# Fitting a minibinder to a RiboL-PSP-HEPN protein

This site posed a problem of mixed chemistry: a binder had to cover small, aliphatic and aromatic residues on the target's helices while accommodating the charged groups among them. The target was a RiboL-PSP-HEPN domain-containing protein from Rhizobacter sp. Root404, and the starting binder had 68 residues and two helices. Every structure and outcome here was predicted, with no input from binding measurements.

Target sequence: MDLDMEFVEVEEAKNWYVAALDGLRHLETAIHTNTKTRLSEVTLDQVHGMTVREWHEFLNDRELEHEMFASLAVLACFEGIIRRDAENRGAVNKGQQFFHRFHPIASEDHVSIMRIFDLWAAEFSTGHTLRKRVSALKNLYRDRNTLAHGRATRGQFTFDVISEKLEAALKKWKQFVPDFGSL

Starting binder: MRRRRFRDFTEEEDTLIEEWVKKAKQNYRDFKEKVKANGGDPEKYPEFAIQFFLDDLQLQQKLLKALS

Structure prediction before any mutation:
């Protein structure tokens, strides 16, 4: 997986999310004020003939969709870190912590993210701070999968909360496992 | 009524999402560079932000269709 984790850092992910929302607001303004824009003819055809109410509903729907997909993007980037670390941690001749835990899955195709979380949880006692963070992450990744299968509900994805939870989890991971994500 | 078992994304779904994220990041980088090349004030050229949103929307719609 060749994902750059730029979007997991709270400020970068938020800046990307806000930039798209700003574009949405500028589009709304341009249409309502009849201001010339460099919009594609295809986009203008999509909104042609809408009432003011239909147009507001269209924009509101796009805002909700953007929040869901922005949440999906940061979850996918963080998953890439988790999977790359697990692969490297299980690799022969690296001398890394927890090799024994991750080596058995190093040869498996497409290991589920939930199984990787379970392996991390098993290394820490019940009540340990990192184990609690791993449990919270499992819940986020269950929510993510509902999107792909058409079962996501309104308000299920809150981008700011998800981004903060991912950053906090990464910070705790590095606190207790200093080489996490650096192998 | 039985509770449905949670399943992870398939390898194909993971690949689609990875490709989408890569393109979304590139569109965001292109937008930032365009703002920087034109003085660094994103409010001066709202059409750059509009185009970025439309490009981002197009990628999201392609991903949604591919996942369904």
């Amino acid at each position: 997986m060749d994902l750059d984790m730029e979007f997991v850092e709270v400020e970068e992910a938020k800046n990307w999310y806000v930039a798209a929302l700003d574009g949405l607001r500028h589009l709304e303004t341009a249409i309502h004020t009849n201001t010339k824009t460099r919009l594609s003819e295809v986009t203008l055809d999509q909104v042609h003939g809408m009432t003011v109410r239909e147009w507001h509903e269209f924009l509101n729907d796009r805002e909700l969709e953007h929040e869901m997909f922005a949440s999906l993007a940061v979850l996918a980037c963080f998953e890439g870190i988790i999977r790359r670390d697990a692969e490297n941690r299980g690799a022969v001749n690296k001398g890394q912590q927890f090799f024994h835990r991750f080596h058995p899955i190093a040869s498996e195709d497409h290991v589920s993210i939930m199984r990787i979380f379970d392996l991390w949880a098993a290394e820490f006692s019940t009540g340990h701070t990192l184990r609690k963070r791993v449990s919270a992450l499992k819940n986020l990744y269950r929510d993510r999968n509902t999107l792909a299968h058409g079962r996501a509900t309104r308000g299920q994805f809150t981008f700011d909360v998800i981004s903060e939870k991912l950053e906090a989890a990464l910070k705790k991971w590095k606190q207790f496992v200093p080489d996490f994500g650096s192998l | 009524m039985r509770r449905r078992r949670f399943r992870d994304f398939t390898e194909e779904e993971d690949t689609l999402i990875e490709e989408w994220v890569k393109k979304a990041k590139q569109n965001y980088r292109d937008f930032k560079e365009k703002v920087k090349a034109n003085g660094g004030d994103p409010e001066k050229y709202p059409e750059f932000a509009i185009q970025f949103f439309l490009d981002d929307l197009q990628l999201q719609q392609k991903l949604l269709k591919a996942l369904s």

Each round made swaps in the incumbent, the best design up to that point. Residues belong to the binder unless assigned to the target.

## 1. Q60Y and L64M

With Q60Y and L64M, the design scored far below the start. Both original helix 2 residues had rested against target F69, and Q60 had hydrogen-bonded to target H66. The variant could not be placed reliably, so its contacts offered no explanation, and it was dropped.

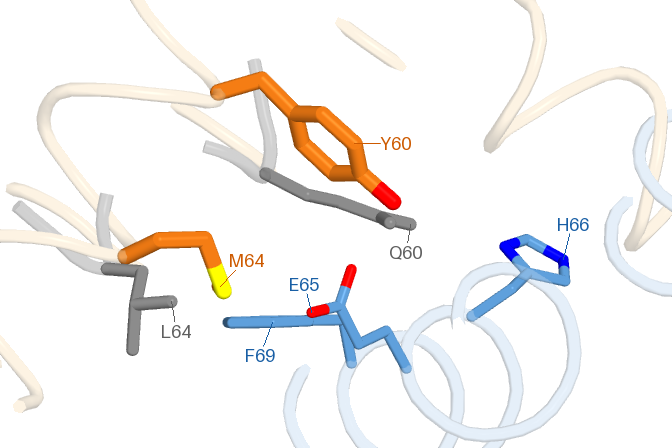
Q60Y and L64M laid onto the earlier pose, with old side chains gray, new ones orange, and target E65, H66 and F69 blue. Only one of the repeated predictions is pictured each time, with dashes for its possible hydrogen bonds; some don't hold up in repeat predictions, and the text doesn't count them.

## 2. R29Q, E43M and L57I

The R29Q, E43M and L57I variant was predicted to bind more weakly and was discarded. Position 29 stayed peripheral, and I57 still met target R62. In the connecting loop, M43 removed a like charge near target D22 but gave up a hydrogen bond to target H26. That loss may have mattered, as may D14's separation from target H110.

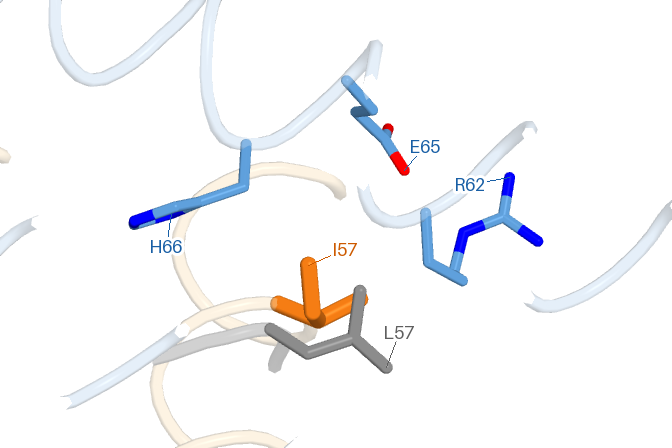
L57I beside target R62, E65 and H66.

## 3. K25F, A49S and D56S

Together, K25F, A49S and D56S scored above the start and became the incumbent. On helix 1, K25 had formed a salt bridge and a hydrogen bond with target D4; F25 instead nestled among target M5, A13, W16 and C77. Position 49 remained marginal, and S56 lost the aspartate's hydrogen bond to target H66. Burying a ring in a hydrophobic patch was a plausible source of the gain, though no swap was tested alone.

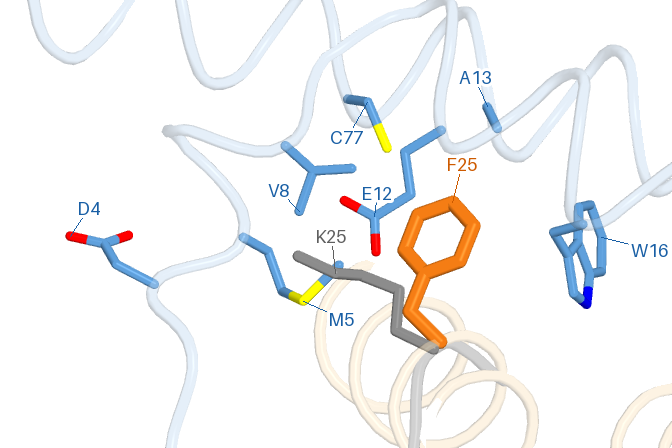
K25F among target D4, M5, A13, W16 and C77.

## 4. F6Y, F31Y and L54K

F6Y, F31Y and L54K scored about level with the incumbent, which stayed. Position 6 moved from target M114 and R142 to target T146, while position 31 still grazed target A19. L54 had leaned on target T43, whereas K54 only brushed target L39 and S40. A new hydrogen bond from S49 to target H26 may have offset the lost packing.

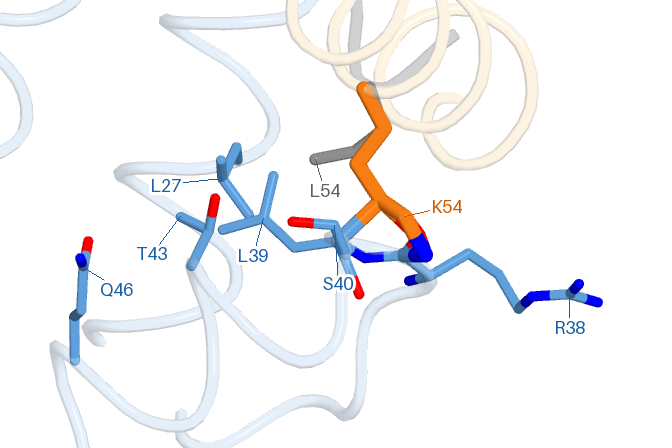
L54K near target L39, S40 and T43.

## 5. R7M and P46I

R7M and P46I left predicted binding essentially unchanged and were not kept. M7 hydrogen-bonded to target N145 through its backbone, which requires no particular side chain. I46 covered target H26 as proline had. E43 lost its hydrogen bond to that histidine while Y45 gained one to target D22, perhaps an even trade.

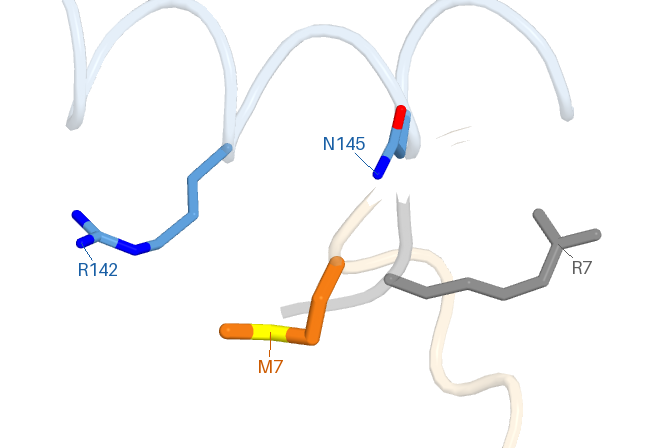
R7M with target R142 and N145.

## 6. F52L and Q60Y

The design with F52L and Q60Y was predicted to bind more tightly and took over as incumbent. L52 preserved the phenylalanine's contacts with target W16, A19 and A20. Where Q60 had lain against target F69, Y60 spread across target E65, M68 and F69 and hydrogen-bonded to the backbone of target L147. A broad ring with a polar tip seemed to suit this spot. Since round 1 also contained Q60Y, that setback probably involved L64M or the different surrounding sequence.

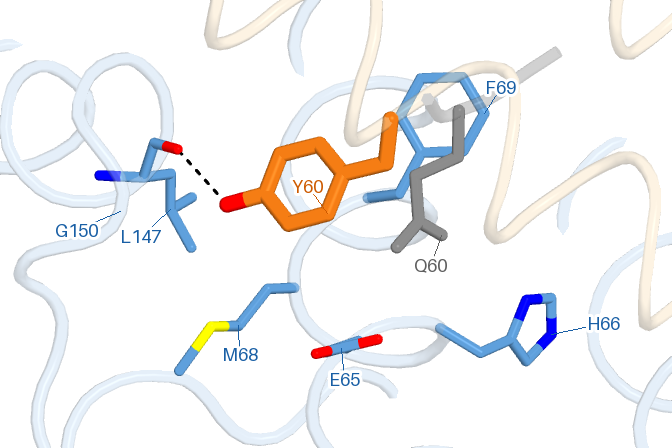
Q60Y with target E65, M68, F69 and L147.

## 7. D8H, Q26I and P46L

D8H, Q26I and P46L scored far below the incumbent and were rejected. In the N-terminal loop, H8 lost the aspartate's hydrogen bond to target S112. The binder shifted, and D14 lost its polar links to target R83 and H110. Position 26 made no lasting contact and L46 still met target H26, leaving D8H the likeliest cause.

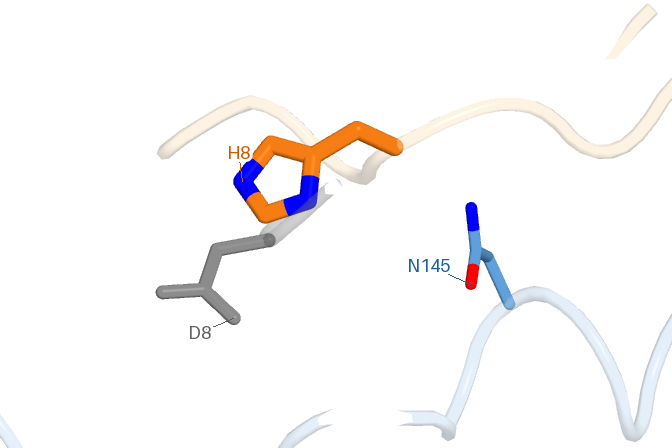
D8H near target N145, with the old binder laid onto the new pose.

## 8. R2V and Y60W

After R2V and Y60W, the design scored roughly even, and the incumbent held. Neither residue at position 2 engaged the target steadily. W60 lacked the tyrosine's hydrogen bond but extended its packing to target L72 and L147, suggesting that a larger aromatic surface could compensate.

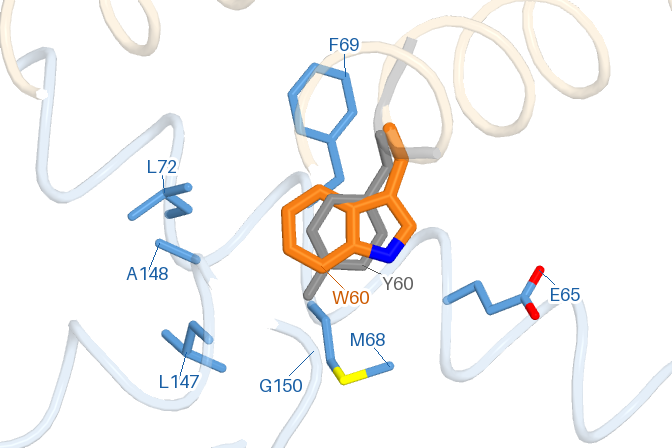
Y60W among target E65, M68, F69, L72 and L147.

## 9. E47I and S56Y

With E47I and S56Y, the binder was predicted to bind far more weakly, so neither was retained. E47 had only skimmed target L39, while S56 hydrogen-bonded to target H66 in this incumbent. Tyrosine may have been too bulky there, but no dependable bound arrangement emerged to show it.

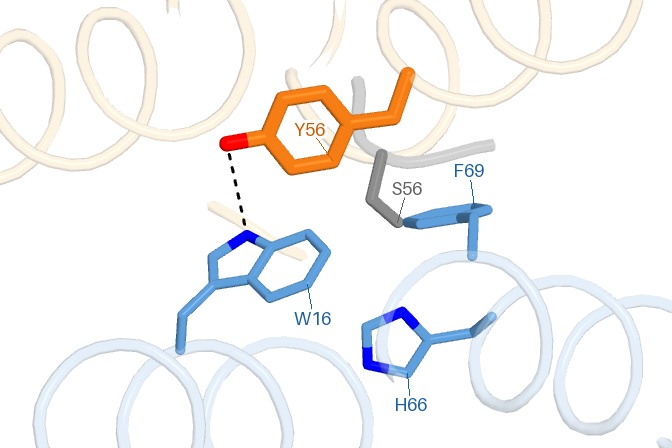
S56Y with target W16, H66 and F69.

## 10. D8H, L52I and L64Y

The combination of D8H, L52I and L64Y scored far below the incumbent and was dropped. H8 contacted target R142 in place of target S112, and the binder again shifted. The beta-branched I52 lost target W16, and Y64 left the leucine's seat on target A148, H149 and G150. Any of these could have contributed.

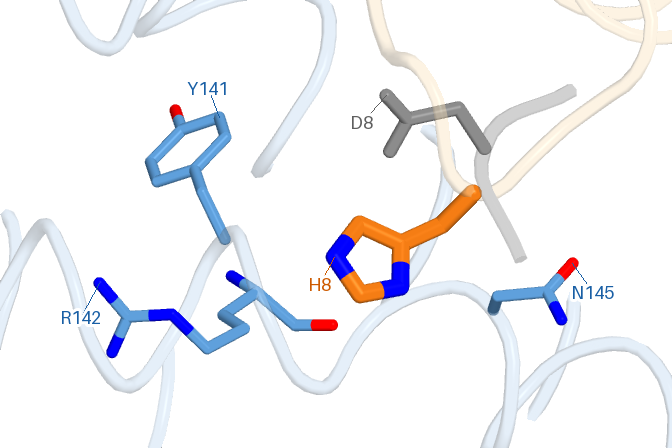
D8H near target Y141, R142 and N145, with the old binder laid onto the new pose.

## 11. D8P, L52K and F53Y

D8P, L52K and F53Y gave much weaker predicted binding and were set aside. Without a trustworthy placement, explanations remained guesses. Proline could not reproduce D8's side-chain hydrogen bonding near target S112, and lysine would bring charge to target W16, A19 and A20. Tyrosine would add a hydroxyl where F53 fitted against target A20, G23, L24 and L27.

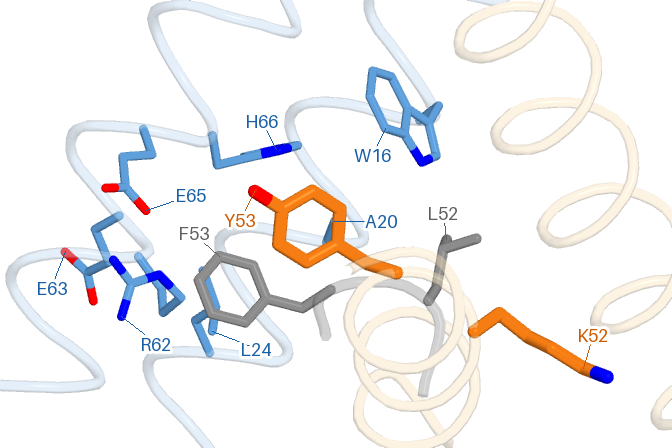
F53Y and L52K with target W16, A20, L24, R62 and H66.

## 12. Q26K, I50L and L59H

Carrying Q26K, I50L and L59H, the design scored far below the incumbent and went no further. Position 26 stayed out of steady contact. L50 retained target G23 and L27 but lost target H26 and L39, and the more polar H59 scarcely reached target F69, which leucine had covered. Looser packing along helix 2 was a possible cause, alongside D8's release from target S112.

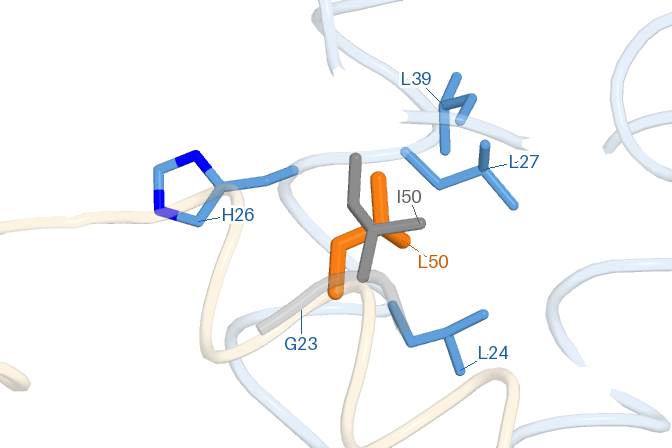
I50L among target G23, H26, L27 and L39.

## 13. V21W and L52M

The V21W and L52M variant was predicted to bind far more weakly and was discarded. V21 had sat against target M5 and A73, and L52 against target W16, A19 and A20. Tryptophan may have overfilled the valine's space, but the modelled complex was too uncertain to tell.

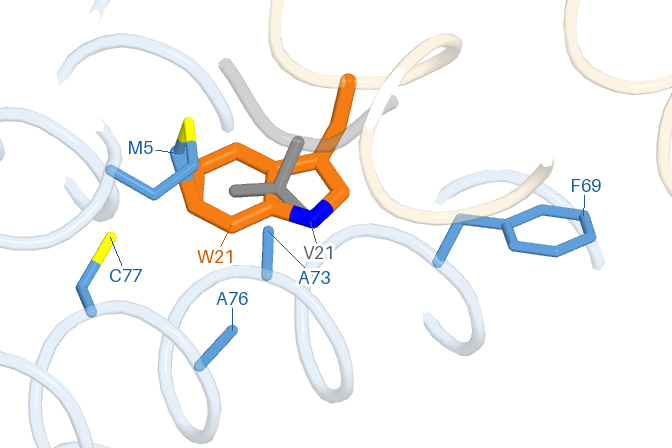
V21W near target M5, F69, A73 and C77.

## 14. F53M and L57F

F53M and L57F scored below the incumbent, which remained. M53 kept target A20, G23, L24 and L27 but no longer reached target R62 and H66. F57 met the same partners as leucine, target R62, E65 and H66. A ring at 57 apparently did not substitute for one at 53.

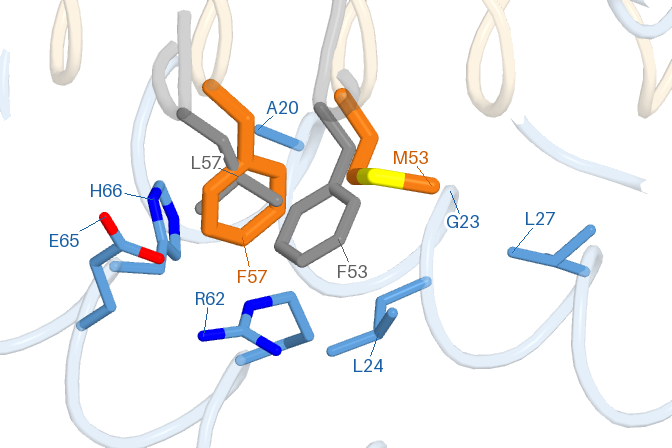
F53M and L57F with target A20, L24, L27, R62, E65 and H66.

## 15. D8E, S49A and Y60S

Predicted binding weakened with D8E, S49A and Y60S, and none was kept. E8 preserved the hydrogen bond to target S112, while A49 loosened its contact with target D22. S60 retained only target F69 from the tyrosine's partners, consistent with a preference for a large ring there.

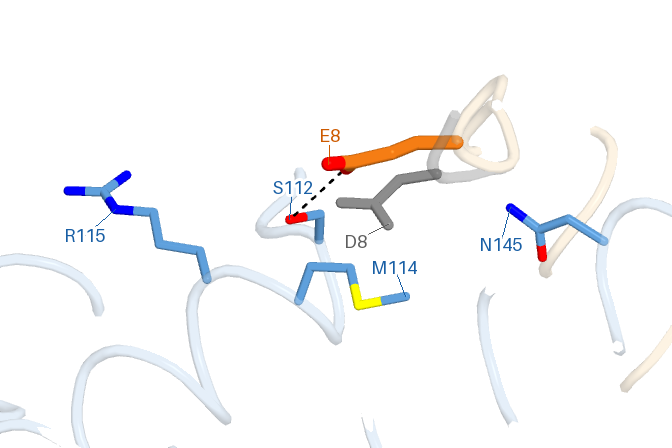
D8E beside target S112 and M114.

## 16. R7Y and D8E

R7Y and D8E scored on a par with the incumbent and did not replace it. Y7 lay against target M114 and R142, and F6 took over the backbone hydrogen bond to target N145. E8 only grazed target S112, so that hydrogen bond appeared dispensable when the loop found other support.

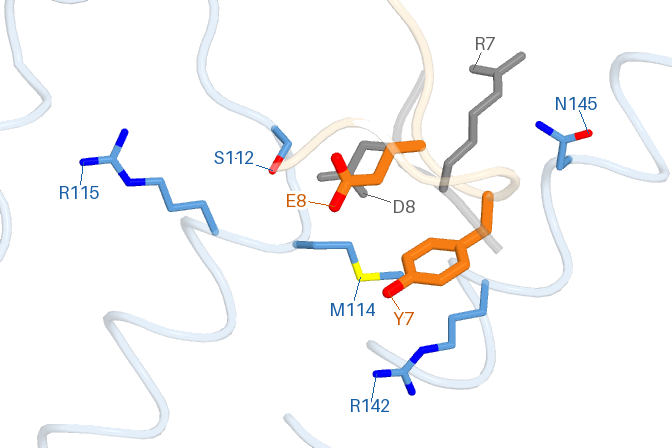
D8E and R7Y with target S112, M114, R142 and N145.

## 17. K22L, K32R and L52Y

K22L, K32R and L52Y scored far below the incumbent and were rejected. Position 22 lost an already faint contact, and R32 did not maintain the lysine's salt bridge with target E12. Y52 lost target W16, while V21, A24 and F25 each lost some packing. Tyrosine may have disturbed the seating of helix 1, though its effect was not isolated.

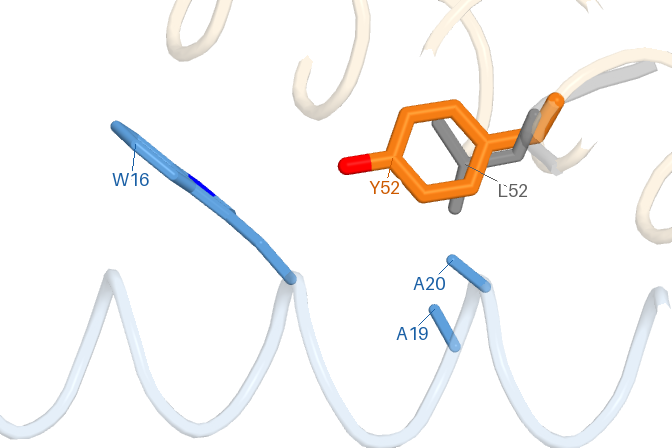
L52Y with target W16, A19 and A20.

## The resulting design

The best design came from round 6 and carried K25F, A49S, F52L, D56S and Q60Y. It scored far above the start, with a confidently predicted interface.

Final binder: MRRRRFRDFTEEEDTLIEEWVKKAFQNYRDFKEKVKANGGDPEKYPEFSIQLFLDSLQLYQKLLKALS

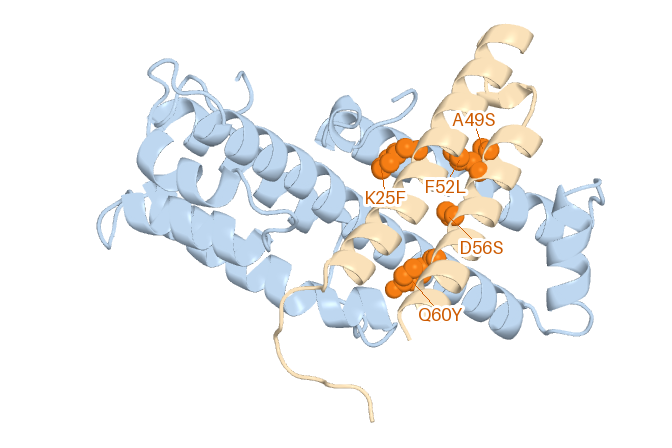
The final complex, with the target pale blue, the binder pale orange and side chains changed from the start as orange spheres.

## What this target wants

The predictions favored hydrophobic coverage from both helices, although swaps always came in groups and individual roles remain inferences. On helix 1, they favored phenylalanine at 25 against target A13, W16 and C77, with compact V21 nearby and K32 paired with target E12. On helix 2, they favored I50, L52 and F53 along the target helix spanning W16 to L27, a small polar residue at 56, and leucines at 57, 59 and 64. Position 60 suited tyrosine or tryptophan beside target M68 and F69.

The N-terminal loop tolerated changes at 6 and 7 and fared best with an acidic residue at 8. The predictions argued against histidine or proline at 8, large rings at 21 or 56, and removing the rings at 53 or 60. Even conservative swaps deserved caution: leucine at 50 appeared only in a design that scored far below its incumbent, and the same held for isoleucine and methionine at 52, as well as lysine and tyrosine there.